User: How can a small helical binder grip a surface where methionine, proline and aromatic side chains lie beside positively charged lysines and arginines? The target is a cytochrome c domain-containing protein from Acidiphilium.

Target sequence: MFNHKWRLILPATASLGLATANAAPTPAITAADSPMGAAVARGAQLFDHARFGSTMTWVPDMAFHAKPMTCGACHTNGGKTIGTMPNGKQIPSLIGAAADFPRYNAKKHAVFTLQRQLVHCIRAGIGGKAPAYDSPAMIDLEVYLISLSKTAPIGRNVP

Starting minibinder: MKNLSSDEKNFLLTAMLFYVKDEHEKNPSEESEKLVEKVKEMYDKVFDNADDGEDPLEYLSPEEVEIFEEFVRKL

Structure prediction before any mutation:
């Protein structure tokens, strides 16, 4: 007499608890607040302001002071517009440029990574001392350039 | 006179280009215009051809090397 009616009286509904979770909205993480966004922001600062290898203190700084040797001095608007090299040549915007790497360099008979291209541009382009491969500064520059190319497919100019 | 590293040579080649451009802007002449154009050519040769760790002066003519060395002597 007890088994079936007694089990039907147990409020099985208590086991789930209809506690409606008031889920707080997940805070929006701005680009500057995330590790990747912080790297992009640091890379943008290096691009516009770093003079890479201004260690030649015996050279009168006054001769070079009025012409800062930064990436941004030639690659205008953070690299987003057509720029000008020190020799007066126009250079394309860097929008989508990171997606060209890795890239075969026929003159040097080698595949170039984006970091190797950065070494070349820093040394021969602006006369700086390039950061070491995979150093924090090199990574931040690479991450910044990649942030300008997020909509470009990888290897778009691969021969 | 100094024993320059490849990095120091790259720095001074770029610096020389800005220096001769500035001097030409201050005191324009046919002579300074020709010098600016020659140093632009030197910059272009190095940028197009020199690789990491190479001596950038390898890609310059003897006359162009003398232009660079004269600049360094004036420092």
């Amino acid at each position: 007499m007890f088994n079936h009616k007694w089990r039907l009286i147990l409020p099985a509904t208590a086991s789930l608890g209809l506690a409606t979770a008031n889920a707080a909205p997940t805070p929006a993480i701005t680009a500057a607040d995330s590790p990747m966004g912080a790297a992009v922001a640091r890379g943008a600062q290096l691009f516009d302001h770093a003079r890479f290898g201004s260690t030649m203190t015996w050279v009168p700084d006054m001769a070079f002071h009025a012409k800062p040797m930064t990436c941004g001095a030639c690659h205008t608007n953070g690299g987003k517009t057509i720029g000008t090299m020190p020799n007066g040549k126009q250079i394309p915007s860097l929008i989508g440029a990171a997606a060209d790497f890795p890239r075969y360099n026929a003159k040097k008979h080698a595949v170039f990574t984006l970091q190797r291209q950065l070494v070349h541009c820093i040394r021969a382009g602006i006369g700086g001392k390039a950061p070491a491969y995979d150093s924090p500064a090199m990574i931040d520059l690479e991450v910044y350039l990649i942030s300008l190319s997020k909509t470009a497919p990888i290897g778009r100019n691969v021969p | 006179m100094k024993n320059l590293s490849s990095d120091e040579k790259n720095f001074l080649l770029t610096a020389m280009l800005f220096y001769v451009k500035d001097e030409h802007e201050k005191n324009p002449s046919e002579e300074s215009e020709k010098l600016v154009e020659k140093v632009k050519e030197m910059y272009d040769k190095v940028f197009d051809n020199a690789d990491d760790g190479e001596d950038p002066l390898e890609y310059l003519s003897p006359e162009e090397v003398e232009i660079f060395e004269e600049f360094v002597r004036k420092l």

Advisor: It has to cover the greasy patches without stranding charged groups away from water or a partner. Every structure and outcome here comes from a predictive model, so real binding may differ. Each trial is compared with the best design so far, the template, and only edits that improve on it carry forward.

User: What happens with L4P and Y43F together?

Advisor: The pair is predicted to bind worse. In the binder's second helix, Phe43 still lies against target Met85, Pro86 and Asn87, but lacks the hydroxyl that hydrogen-bonds to the backbone of Gly125. Pro4 also gives up leucine's faint contact with target Trp58. Either edit could be responsible.

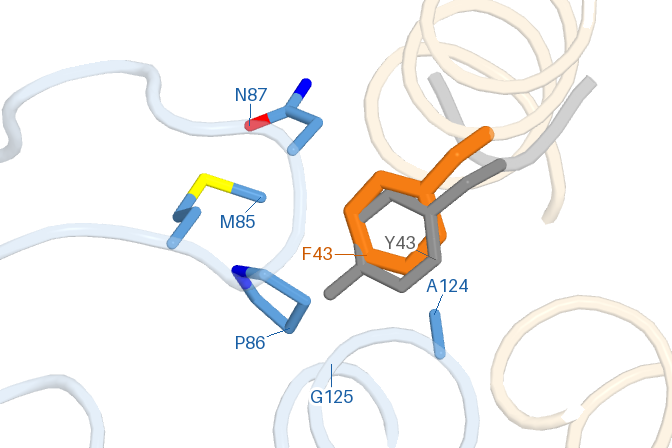
Y43F near Met85, Pro86, Asn87 and Gly125, with the old side chain gray, the new one orange and target residues blue. Only one of the repeated predictions is pictured each time, with dashes for its possible hydrogen bonds; the text follows the consensus of the predictions, so the two can differ.

User: And L12K with F47W?

Advisor: This is a far poorer predicted binder, with no reliable placement on the target. In the template, Leu12 covers target Met56 and Trp58, while Phe47 nestles among target Met85, His120, Ala124 and Gly125. A charge may disrupt the first patch, or a larger ring may crowd the second.

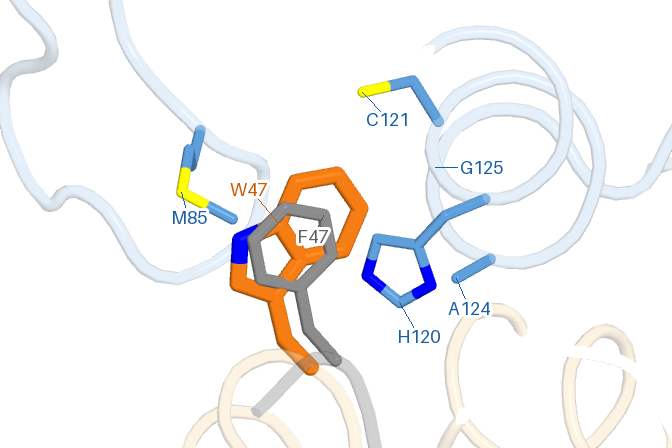
F47W among target Met85, His120, Ala124 and Gly125.

User: What does N49K do?

Advisor: It is predicted to bind worse. Asn49, ending the second helix, makes a backbone hydrogen bond to target Lys108, which Lys49 only grazes. Repulsion between the lysines is plausible. More distant contacts also disappear, including binder Asp22's salt bridge to target Lys67.

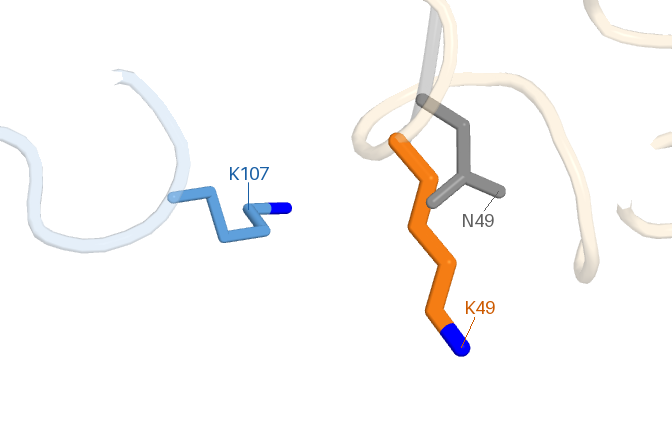
N49K beside target Lys107.

User: How about Y43W with D44G?

Advisor: Together they give a better predicted binder, which becomes the template. Trp43 spreads over target Met85, Pro86, Asn87 and Gly125, without tyrosine's hydrogen bond. Gly44 forfeits aspartate's hydrogen bond to target Asn87 and salt bridge to Lys89. The broader ring may outweigh these polar losses, but neither edit can be credited alone.

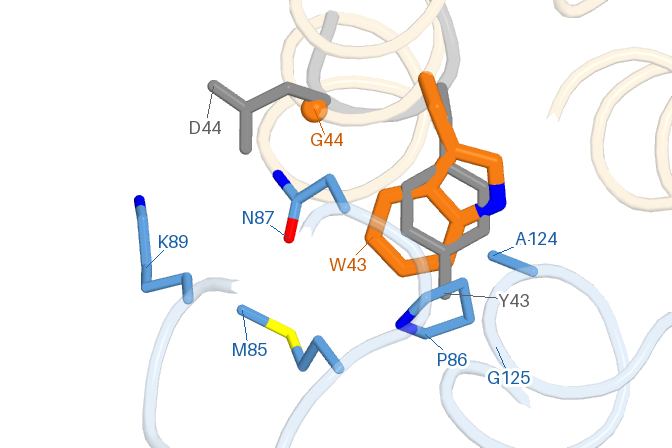
Y43W and D44G near target Met85, Pro86, Asn87 and Lys89.

User: What about D52L?

Advisor: Predicted binding is about the same, so Asp52 stays. Both side chains reach from a binder loop to target Val119 and Arg123, and leucine adds Arg116. The acid seems dispensable in this template.

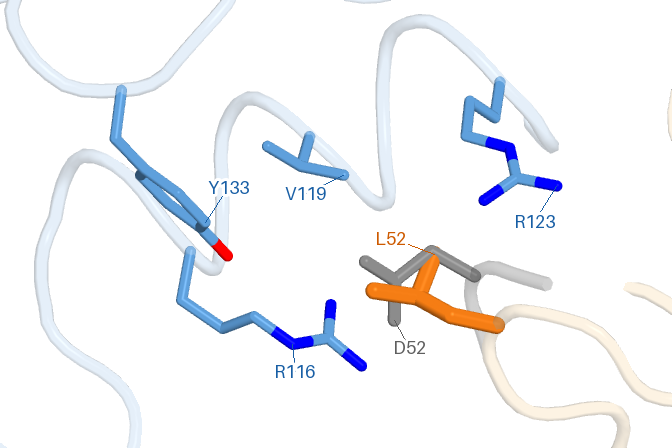
D52L near target Arg116, Val119 and Arg123.

User: And next door, D51P?

Advisor: That makes a poorer predicted binder. Asp51 rests against target Lys108 and forms a salt bridge with Arg116, whereas proline merely brushes Lys108. Losing the charge pair probably matters, and proline may also constrain the loop.

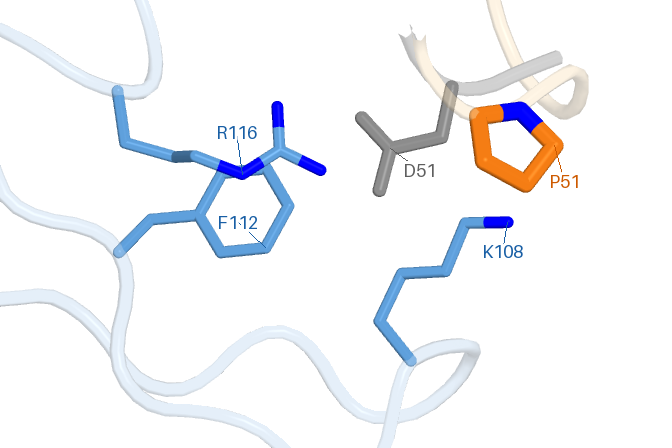
D51P near target Lys108, Phe112 and Arg116.

User: How does L75M fare?

Advisor: It is predicted to bind about as well, and is not kept. At the binder's C-terminus, methionine preserves leucine's contacts with target Trp58 and Val59 and adds Met62. Elsewhere, binder Glu54 loses its salt bridge to target Lys108, so the changes may cancel.

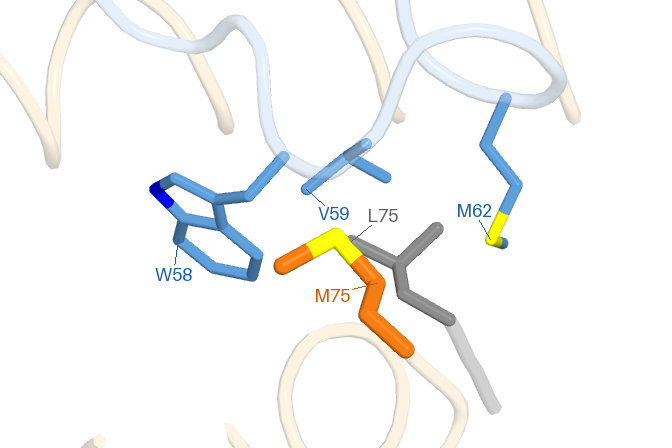
L75M near target Trp58, Val59 and Met62.

User: What does K2E do at the other end?

Advisor: Predicted binding hardly moves. Lys2 leans on target Trp58, while glutamate finds no lasting partner, suggesting that this contact contributes little.

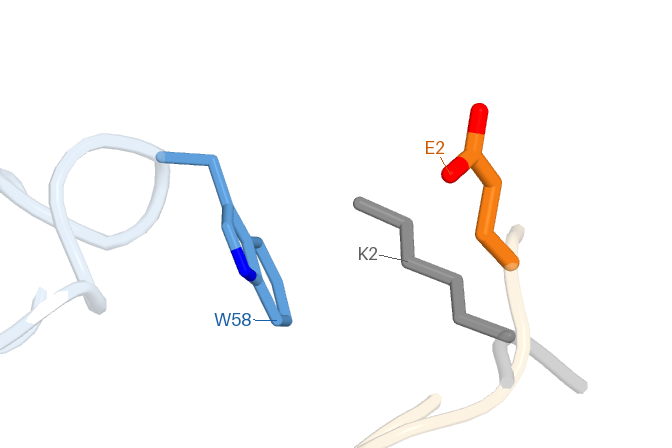
K2E beside target Trp58.

User: And K2R, which keeps the positive charge?

Advisor: This is an equivalent predicted binder, so Lys2 remains. Arginine also lets go of target Trp58. With either charge tolerated, the position looks peripheral.

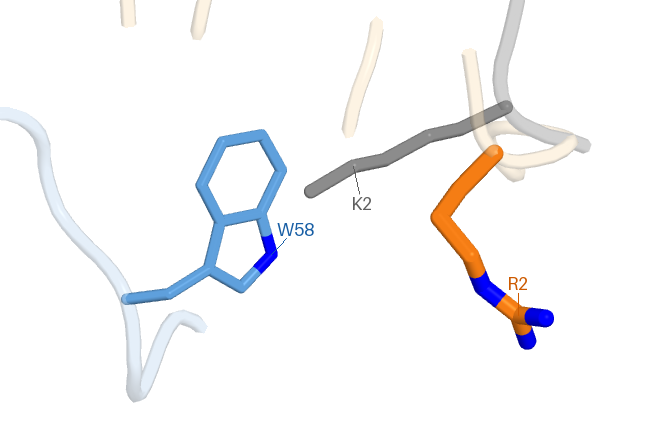
K2R beside target Trp58.

User: What comes of F18M with K40Y?

Advisor: The design is predicted to bind far worse, and its position on the target becomes uncertain. In the template, Phe18 on the first helix touches target Pro86, and Lys40 on the second touches target Asn87. Losing a flat ring at one site or adding one at the other could upset the fit around this target loop.

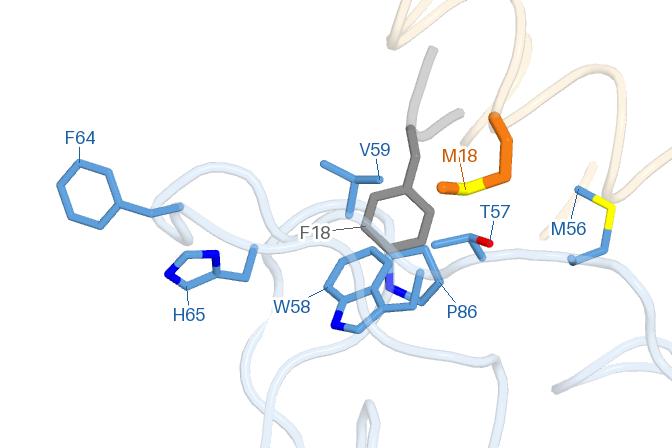
F18M near target Met56, Trp58, Phe64 and Pro86.

User: What about N49Y?

Advisor: It yields a better predicted binder and joins the template. Tyr49 lies against target Lys107, giving up asparagine's backbone hydrogen bond to Lys108. Binder Phe47 gains a backbone bond to that same Lys108, and binder Asp48 gains a salt bridge to target Lys107. An aromatic ring suits the hydrocarbon stem of a lysine, and may help settle its neighbours into place.

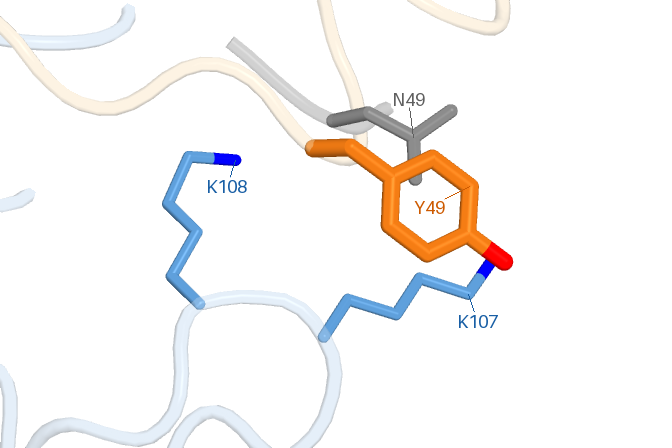
N49Y near target Lys107 and Lys108.

User: And D48I combined with L75M?

Advisor: The combination is predicted to bind worse. Ile48 only skims target Lys107 and Lys108, losing aspartate's salt bridge and backbone hydrogen bond. Position 75 has only glancing contacts before and after. Since L75M alone is neutral on the earlier template, the lost acid is the likelier cause.

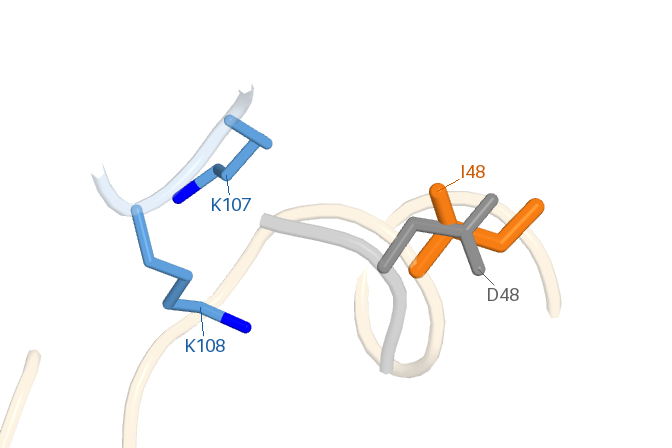
D48I near target Lys107 and Lys108.

User: What does D22E change?

Advisor: Predicted binding is essentially unchanged, and Asp22 stays. In this template, neither acid holds a consistent target contact from the first helix, so the extra length apparently gains nothing.

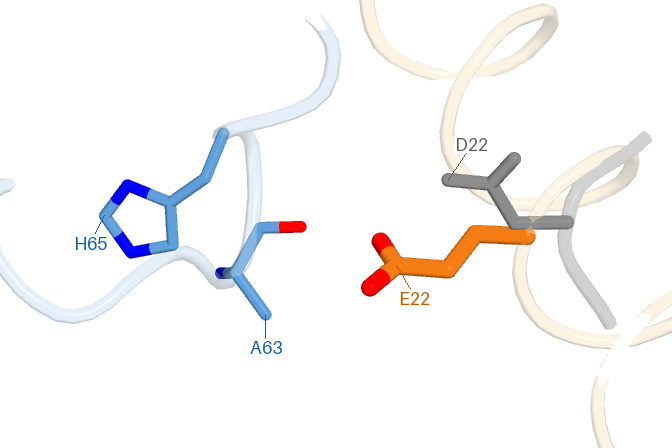
D22E near target Ala63 and His65.

User: How about D7K?

Advisor: The result is a poorer predicted binder. Asp7, early in the first helix, forms a salt bridge with target Arg123. Lysine loses it and just grazes target Gly127, Gly128 and Lys129. A positive charge probably suits these basic surroundings badly.

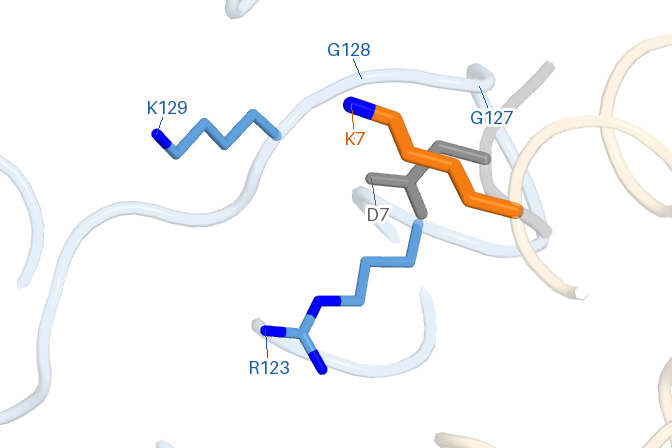
D7K near target Arg123, Gly127, Gly128 and Lys129.

User: What happens with L17G and D51W?

Advisor: This pair is predicted to bind far worse, with no dependable bound arrangement. It removes both Leu17's cover over target Pro86 and Asn87 and Asp51's salt bridge to target Arg116. Glycine may also loosen the first helix, but the trial cannot separate these effects.

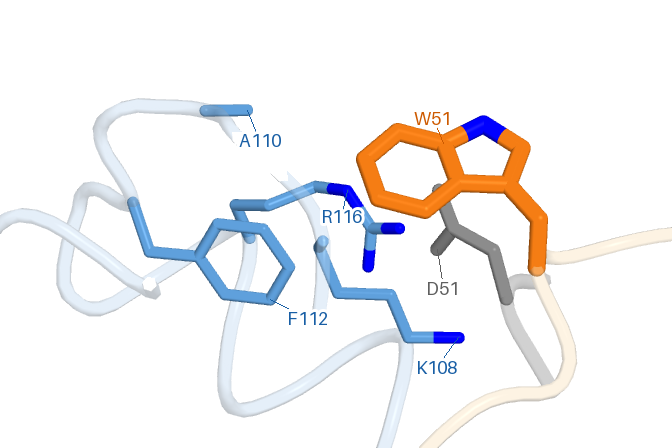
D51W near target Lys108, Phe112 and Arg116.

User: And F18M with W43A?

Advisor: They make a far poorer predicted binder that cannot be placed with confidence. In the template, Phe18 meets target Met69 and Pro86, while Trp43 meets target Met85, Pro86 and Asn87. Removing both rings presumably strips away much of the packing around that proline, though their separate shares are unknown.

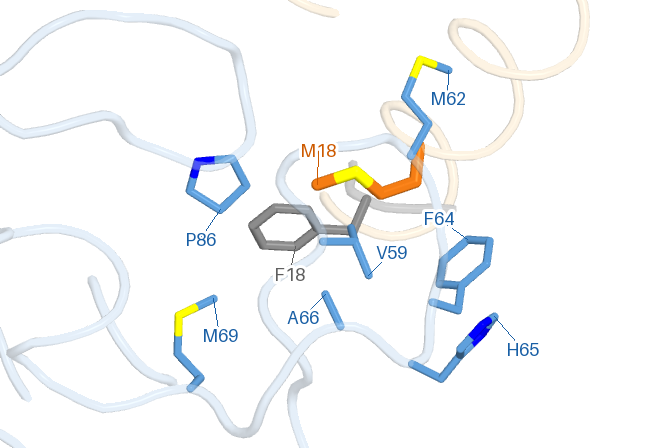
F18M near target Phe64, Met69 and Pro86.

User: What does L17Q do by itself?

Advisor: It is predicted to bind far worse. Glutamine keeps leucine's contact with target Asn87 but loses Pro86. Binder Phe18 also leaves that proline, and binder Lys21 loses its hydrogen bond to the proline's backbone. A nonpolar side chain here seems to hold the whole cluster together.

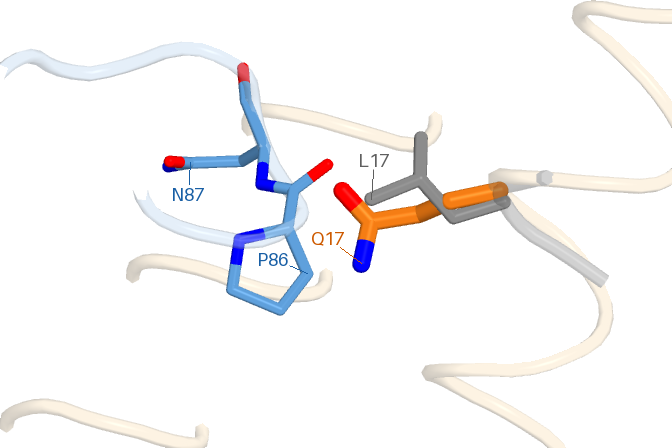
L17Q beside target Pro86 and Asn87.

User: And W43T?

Advisor: That edit alone gives a far poorer predicted binder, without a trustworthy docked structure. Threonine is probably too short to replace tryptophan across target Met85, Pro86 and Asn87, and its branched shape is less suited to a helix.

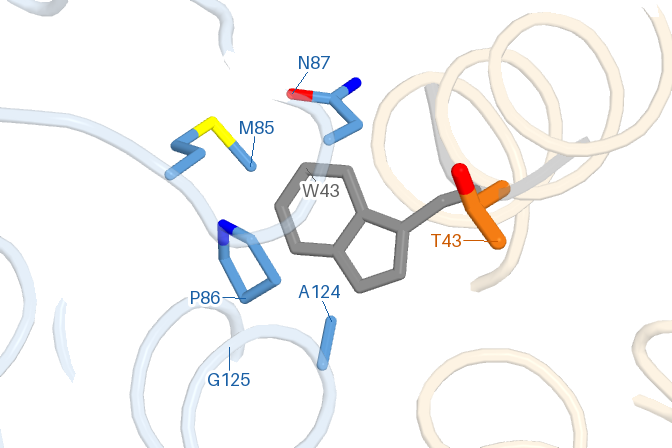
W43T near target Met85, Pro86 and Asn87.

User: What about E8L?

Advisor: It is predicted to bind better and is kept. Glu8, in the first helix, scarcely reaches target Trp58, and Leu8 has no persistent target contact. Binder Phe18 gains contact with target Met56, so the effect may be indirect, but the contacts at position 8 do not explain it.

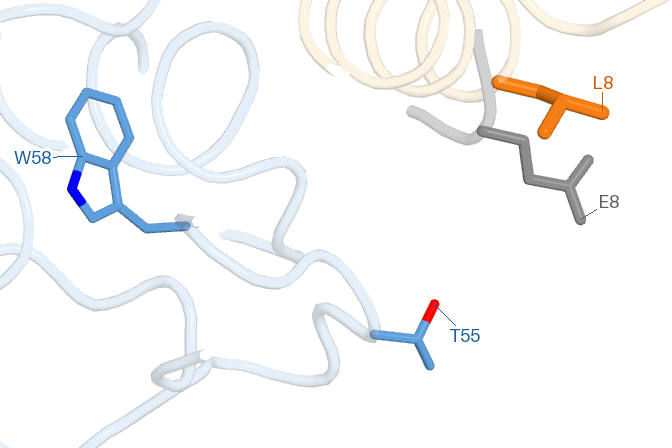
E8L near target Thr55 and Trp58.

User: Which design comes out best overall?

Advisor: The one carrying E8L, Y43W, D44G and N49Y. It is a far better predicted binder than the starting design, and its interface is modelled with confidence.

Final sequence: MKNLSSDLKNFLLTAMLFYVKDEHEKNPSEESEKLVEKVKEMWGKVFDYADDGEDPLEYLSPEEVEIFEEFVRKL

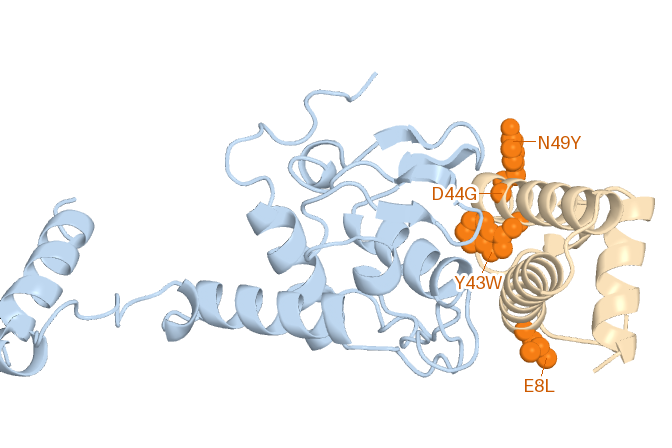
The whole final complex, with the target pale blue, the binder pale orange and side chains that differ from the start as orange spheres.

User: So what does this target want from a binder?

Advisor: The predictions favor nonpolar cover around target Met85, Pro86 and Asn87. The clearest evidence is for leucine at binder position 17 and a large aromatic at 43. Binder Phe18 and Phe47 extend that cover toward target Met56 and His120 respectively, although both are changed only in paired trials.

Around this core, they favor acids facing the target's basic residues: binder Asp7 with target Arg123, Asp51 with Arg116, and probably Asp48 with Lys107. Tyrosine suits binder position 49, against target Lys107, and leucine is preferred at 8 for unclear reasons. Binder positions 2, 22, 52 and 75 tolerate the substitutions tried.

For predicted binding, the changes to avoid are a polar side chain at 17, a small one at 43, lysine at 7 or 49, and removal of the acids that bridge to the target's basic rim.